# Shaping a minibinder against an Acetobacteraceae oxidoreductase

Target oxidoreductase: MKRLELGGRSVATPATVEAVPFAELETMPGARGVILSPEIDFPQIAPFLDRLDLVVVIFPLFRDGRGFTQARAVREYGKFGGEIRASGHVLPDQANYLRRCGVDAVMLPDEADEAPWRRELARFHTAYQPSVLDGPLGALRRKIG

Starting binder: SEEEERERILRAFDAVLRLFERLAKALGDPELRELIKMQGRSGRRRARRAASPEEALQIVIRALDIIAEEFEQ

Structure prediction before any mutation:
């Protein structure tokens, strides 16, 4: 599997961080990544988000949209600042919608053609977003040099 | 060195988090205080493991953006 960046705001998770199935989180307290099968809803994952660096949402079928809802909830309600990856049956046409749902990257087969993905992302340029760089983050930059 | 730069980033991050904590306490908003704690723990953890100081900075900026957005509702 290879990782293709969608242009999100989160930094890529180090390769040493392994994602474990949600059912195993309680038995693996050192795990920093989780795999969410589509039936896992936001209230179930919410208590764990503080310790996690990586959330992987799974698309078992093209028509199964629950992974979009999961990613959106983890970002919007969970306030998760770590990486969200999508895996499974995803198509290049979905690239910008995945990004808008808060997904940072897709996992593709090693042989997959990345060009359609890059063309879709190029069609909808990420516009400059207002940020705290004009306020508190500007102060942070000044403090660190 | 990169390690010195990373430590400066983390110290500045903690300083800004303390300011946000004081604001949240003054507002009497325990949910904002919990958010600031969450972002502080996860942000420090990820920034220490970042491949470069530049990535560490991106991580802490993201954490502060999340907090700032909640102050605006």
């Amino acid at each position: 599997m290879k990782r293709l960046e969608l242009g999100g705001r989160s930094v890529a998770t180090p390769a040493t961080v392994e994602a474990v199935p949600f059912a195993e989180l309680e038995t693996m307290p050192g795990a920093r990544g989780v795999i969410l099968s589509p039936e896992i809803d936001f209230p179930q994952i919410a208590p764990f988000l503080d310790r996690l660096d990586l959330v992987v949402v799974i698309f078992p079928l093209f028509r199964d949209g629950r992974g979009f809802t999961q990613a959106r909830a983890v970002r919007e309600y969970g306030k998760f600042g770590g990486e969200i990856r999508a895996s499974g049956h995803v198509l290049p046409d979905q690239a910008n919608y995945l990004r808008r749902c808060g997904v940072d990257a897709v996992m593709l087969p090693d042989e997959a053609d990345e060009a359609p993905w890059r063309r879709e992302l190029a069609r909808f340029h990420t516009a400059y977003q207002p940020s705290v760089l004009d306020g508190p983050l500007g102060a942070l930059r000044r403090k660190i040099g | 060195s990169e390690e010195e730069e990373r430590e400066r980033i983390l110290r500045a991050f903690d300083a800004v988090l303390r300011l946000f904590e004081r604001l949240a306490k003054a507002l009497g908003d325990p949910e904002l205080r919990e958010l600031i704690k969450m972002q502080g723990r996860s942000g420090r953890r990820r920034a220490r493991r970042a491949a470069s100081p530049e990535e560490a900075l991106q991580i802490v900026i993201r954490a502060l953006d999340i907090i700032a957005e909640e102050f605006e509702q």

The target site combines a charged stretch from Asp50 to Asp53, a loop around Lys79 and Gly81, and a hydrophobic patch including Leu137 and Ile144. The binder has three helices and 73 residues. All structures and binding effects here are computed predictions, not measurements.

Each mutant is made from the template, the best design so far, and compared with it. Mutations are always in the binder, and their contact partners are target residues.

## Helices 1 and 2 and the Asp50 region

What happens on changing phenylalanine 13 to tyrosine and methionine 38 to alanine? Phe13 grazes Leu140, while Met38 rests against Leu49 and Asp50.

Prediction: The mutant scores below the template. Tyr13 still grazes Leu140, but Ala38 only brushes Asp50. Lost packing is a plausible cause, though the mutations are not tested separately.

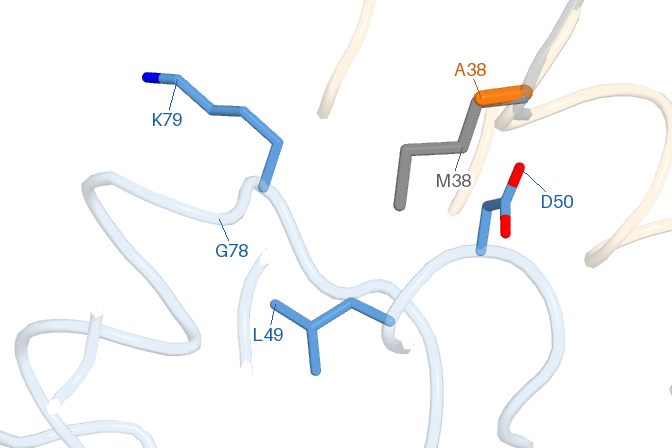
Methionine 38 to alanine near Leu49, Asp50 and Lys79, with the old side chain gray, the new one orange and target residues blue. Throughout, dashed lines are the polar contacts of just the one model drawn; some don't hold up in repeat predictions, and the text doesn't count them.

How about arginine 46 to phenylalanine with glutamate 70 to threonine? Arg46 lies against Asp53 and Gly82, and Glu70 forms a salt bridge with Lys79.

Prediction: The pair is expected to hurt greatly, and no reliable complex emerges. Each mutation removes a charge beside an opposite one on the target, so either could be responsible.

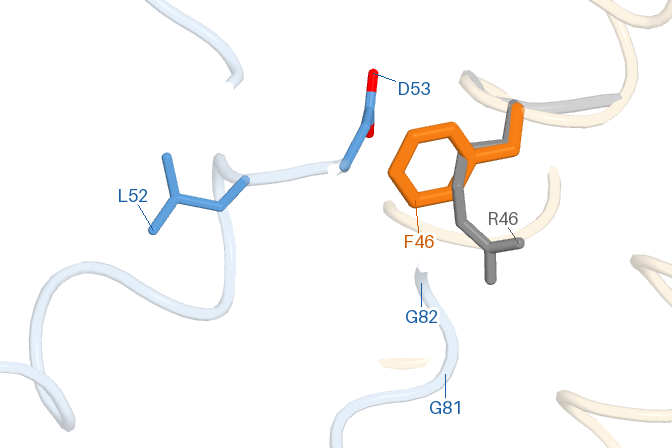
Arginine 46 to phenylalanine, overlaid on the template's pose near Asp53 and Gly82.

What follows from phenylalanine 20 to valine and arginine 45 to tyrosine? Phe20 touches Pro136. Arg45 pairs with Asp53 and hydrogen-bonds to the backbone of Asp50, Arg51 and Leu52.

Prediction: This is a far poorer predicted binder, with no dependable placement. Tyrosine probably cannot replace arginine's several hydrogen bonds, and the smaller valine may also weaken packing.

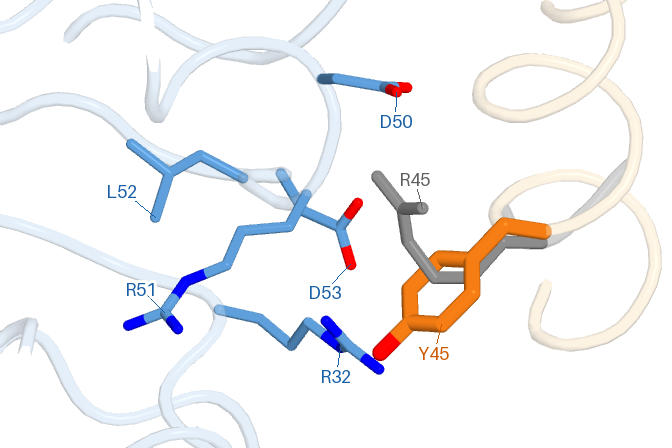
Arginine 45 to tyrosine, overlaid on the template's pose near Arg32 and Asp50 through Asp53.

Does glutamate 21 to alanine matter? This helix 1 residue has no lasting target contact.

Prediction: It is expected to help, and the mutant becomes the template. Ala21 makes no steady contact either, but the binder's Phe20 gains Leu137, and its Arg62 leaves the target's Arg9 for Gly81 and Gly82. The benefit seems indirect, perhaps reflecting alanine's preference for helices.

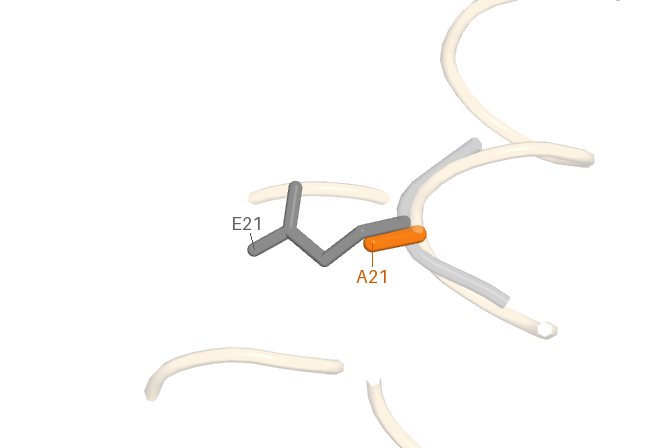
Glutamate 21 to alanine, with no target residue close enough to draw.

## Around the Lys79 and Gly81 loop

What do arginine 62 to serine and glutamate 72 to isoleucine do? On helix 3, Arg62 hydrogen-bonds to the backbone of Gly81 and Gly82 and pairs with Asp104. Glu72 skims Pro136.

Prediction: The mutant scores far below the template. The binder shifts, Ser62 only grazes Arg9, and Ile72 has no steady partner. Serine is probably too short to reach the loop, although Ile72 may share the blame.

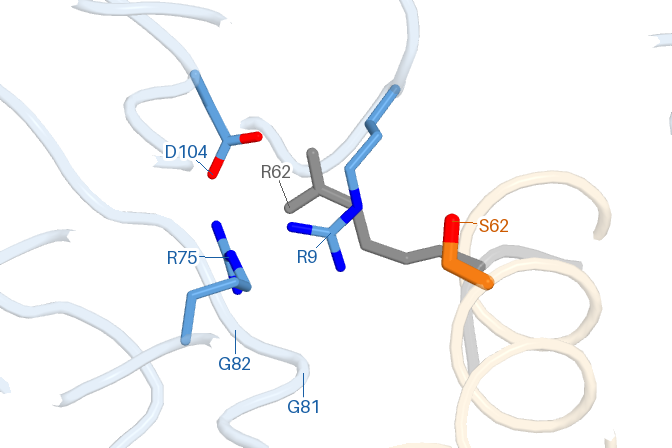
Arginine 62 to serine near Arg9, Gly81, Gly82 and Asp104.

How does leucine 35 to alanine fare with glutamine 58 to threonine? Leu35, on helix 2, leans on Lys79. Gln58, on helix 3, lightly touches Arg9 and Val11.

Prediction: Together they make a poorer predicted binder. Thr58 fits more closely against both partners, but Ala35 loses Lys79. Leucine's packing against the lysine may be worth more than that gain.

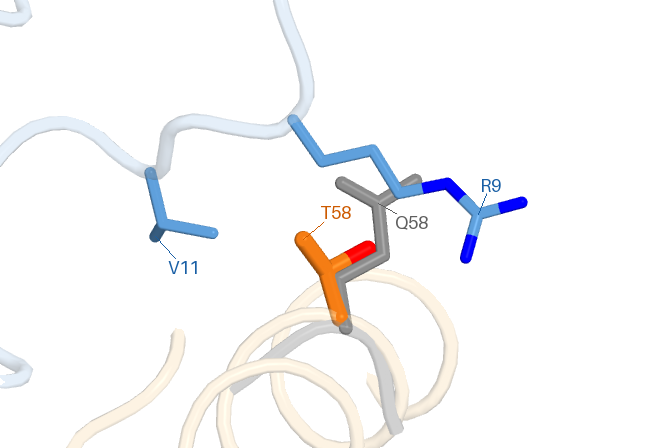
Glutamine 58 to threonine beside Arg9 and Val11.

What about arginine 62 to histidine, given arginine's bonds to Gly81, Gly82 and Asp104?

Prediction: The mutant scores about level with the template, which stays. His62 loses the salt bridge but keeps a hydrogen bond to the Gly81 backbone and packs against Arg9 and Ser10. The binder's Glu69 also pairs with Arg9. These contacts apparently compensate.

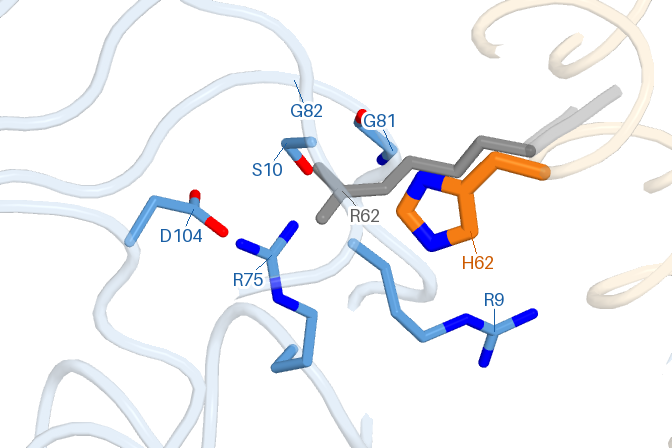
Arginine 62 to histidine near Arg9, Ser10, Gly81 and Asp104.

## The faces of helices 2 and 3

What is the effect of methionine 38 to histidine, where methionine contacts Leu49 and Asp50?

Prediction: This single mutation is expected to hurt badly, leaving the binding position uncertain. A rigid, polar ring probably fits poorly where a flexible, nonpolar chain lies against leucine.

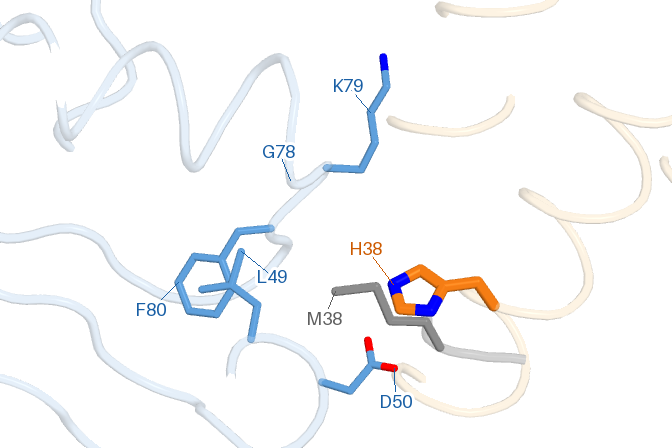
Methionine 38 to histidine near Leu49, Asp50 and Lys79.

What comes of arginine 49 to alanine and isoleucine 61 to alanine? Arg49 pairs with Asp53 but sits near the positive Arg32. Ile61 packs against Leu133.

Prediction: The mutant is a better predicted binder and becomes the template. Ala49 grazes Pro14, and Ala61 lightly touches Val132, Leu133 and Leu137. Less repulsion from Arg32 or less crowding at position 61 could explain the gain.

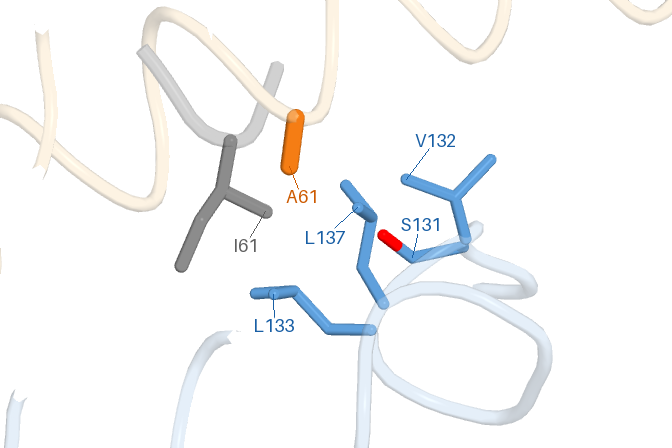
Isoleucine 61 to alanine beside Val132, Leu133 and Leu137.

And glutamate 34 to alanine with glutamate 55 to aspartate? Glu34 has no regular partner, while Glu55 touches Val11.

Prediction: The pair scores above the template and is carried forward. Ala34 stays off the interface, Asp55 keeps Val11, and the binder's Leu64 regains packing on Val132. The mutated residues' own contacts do not explain the improvement.

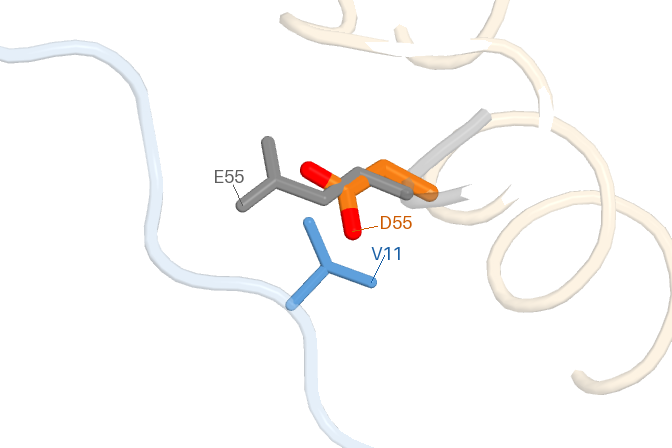
Glutamate 55 to aspartate beside Val11.

What results from arginine 41 to glycine and arginine 45 to glutamate? Arg41 forms a salt bridge with Asp50. Arg45 forms one with Asp53 and binds the nearby backbone.

Prediction: Predicted binding is far poorer, and the model finds no convincing complex. Neither new residue can make those bridges. Glutamate likely repels the aspartates, and glycine may loosen helix 2.

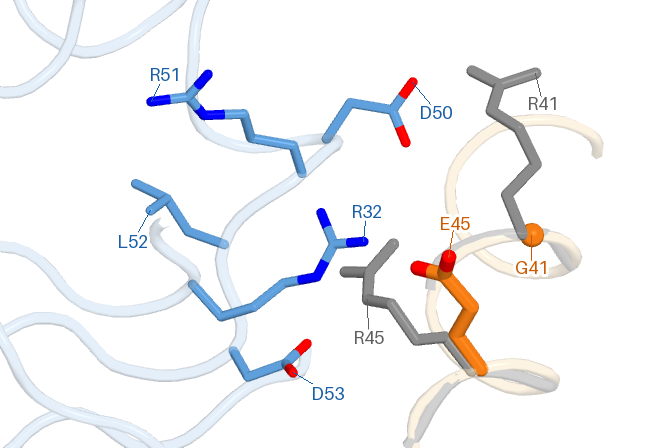
Arginine 41 to glycine and arginine 45 to glutamate, overlaid on the template's pose near Arg32, Asp50 and Asp53.

## Helix 3, the Leu137 patch and the neighboring loop

Does valine 60 to isoleucine change anything? Val60 has no persistent target contact.

Prediction: The effect is essentially neutral, so the template keeps valine. Ile60 finds no partner either, suggesting that the extra carbon is simply tolerated.

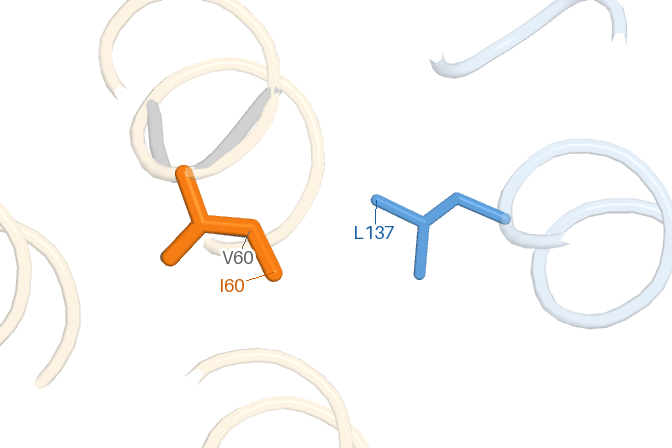
Valine 60 to isoleucine near Leu137.

How do serine 42 to lysine and leucine 57 to tryptophan perform? Ser42, on helix 2, brushes Asp50. Leu57 nestles against Leu133, Leu137 and Arg141.

Prediction: The mutant scores well below the template and cannot be placed with confidence. Both replacements are much larger, so either might crowd the interface.

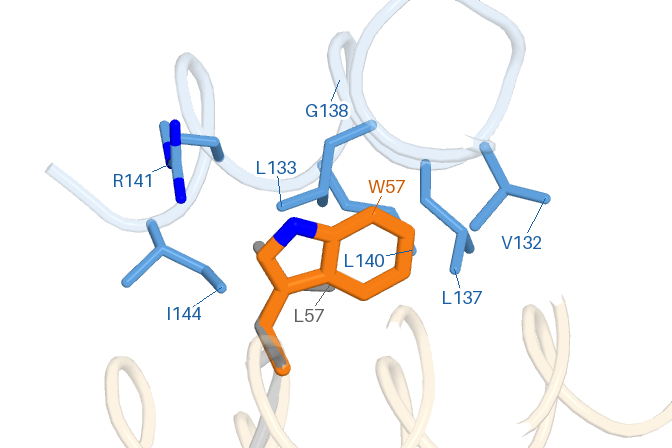
Leucine 57 to tryptophan, overlaid on the template's pose near Leu133, Leu137 and Arg141.

What about glutamine 39 to glycine with leucine 57 to arginine? Gln39 hydrogen-bonds to the Lys79 backbone, and Leu57 has the same three partners.

Prediction: A large loss of binding is expected, with no trustworthy pose. Arg57 would put a positive charge among leucines and beside Arg141, while glycine lacks the side chain for the hydrogen bond. Either may contribute.

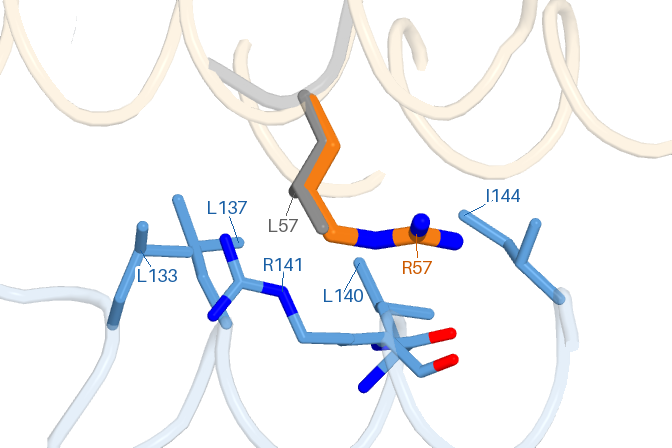
Leucine 57 to arginine, overlaid on the template's pose near Leu133, Leu137 and Arg141.

What happens with leucine 64 to valine? Leu64 packs against Val132 and Leu137.

Prediction: The mutation is expected to hurt. The binder shifts, and Val64 touches Pro136 and Leu137. The binder's Leu57 loses Leu133 and Arg141, and its Ile9 loses Ile144. Leucine's longer reach seems to keep the whole patch aligned.

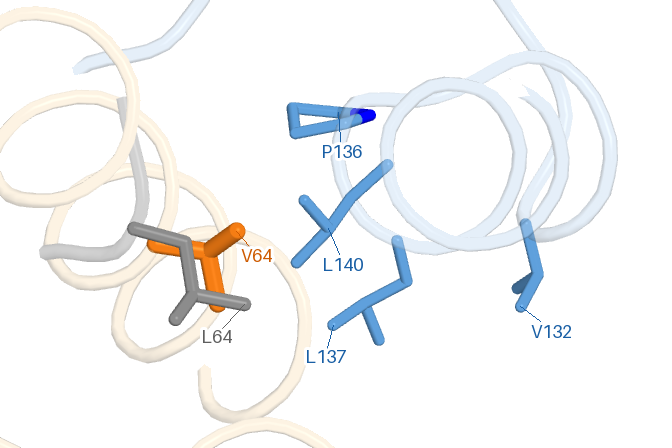
Leucine 64 to valine near Val132, Pro136 and Leu137.

How does arginine 62 to methionine compare, where arginine binds Gly81, Gly82 and Asp104?

Prediction: This mutant is a poorer predicted binder. Like histidine, methionine packs against Arg9, Ser10 and Gly81, but it makes no hydrogen bond to the loop. That bond may be what separates the two.

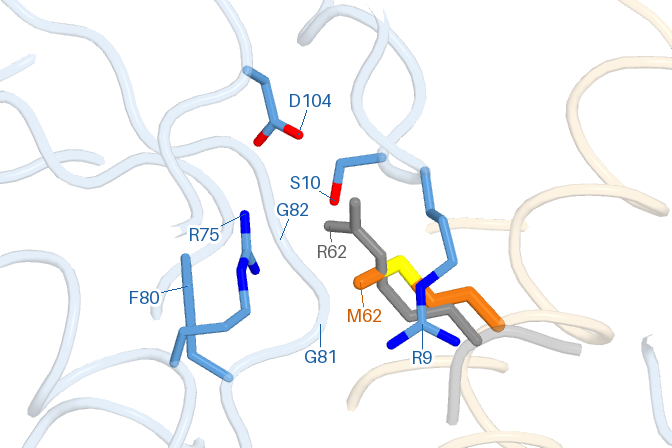
Arginine 62 to methionine near Arg9, Ser10, Gly81 and Asp104.

## What the target favors

The best design overall carries alanine at positions 21, 34, 49 and 61 and aspartate at 55. It is a far better predicted binder than the start, with a confidently modelled interface.

Final binder: SEEEERERILRAFDAVLRLFARLAKALGDPELRALIKMQGRSGRRRARAAASPEDALQIVARALDIIAEEFEQ

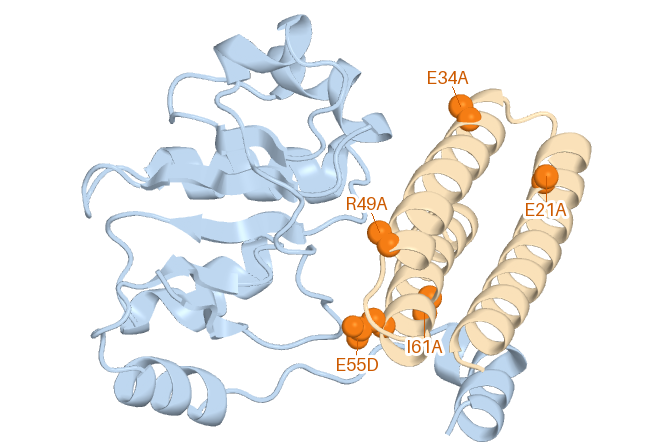
The final complex, with the target pale blue, the binder pale orange and the mutated side chains as orange spheres.

On helix 2, the predictions favor flexible, nonpolar Met38 against the target's Leu49, and Arg41, Arg45 and Arg46 facing its Asp50 and Asp53. The binder's Leu35, Gln39 and Glu70 hold the target's Lys79 through packing, a hydrogen bond and a salt bridge. Apart from Met38, the support for these choices comes from paired mutations.

On helix 3, the predictions favor a side chain at 62 that can hydrogen-bond to the target's Gly81 backbone, either arginine or histidine. Leucine suits position 64 and, on paired evidence, 57. Alanine is favored at 21 and is accommodated at 34, 49 and 61.

The predictions argue against histidine at 38, methionine at 62 and valine at 64. With less certainty about the individual cause, they also discourage bulk or positive charge at 57 and removing the arginines at 41, 45 and 46.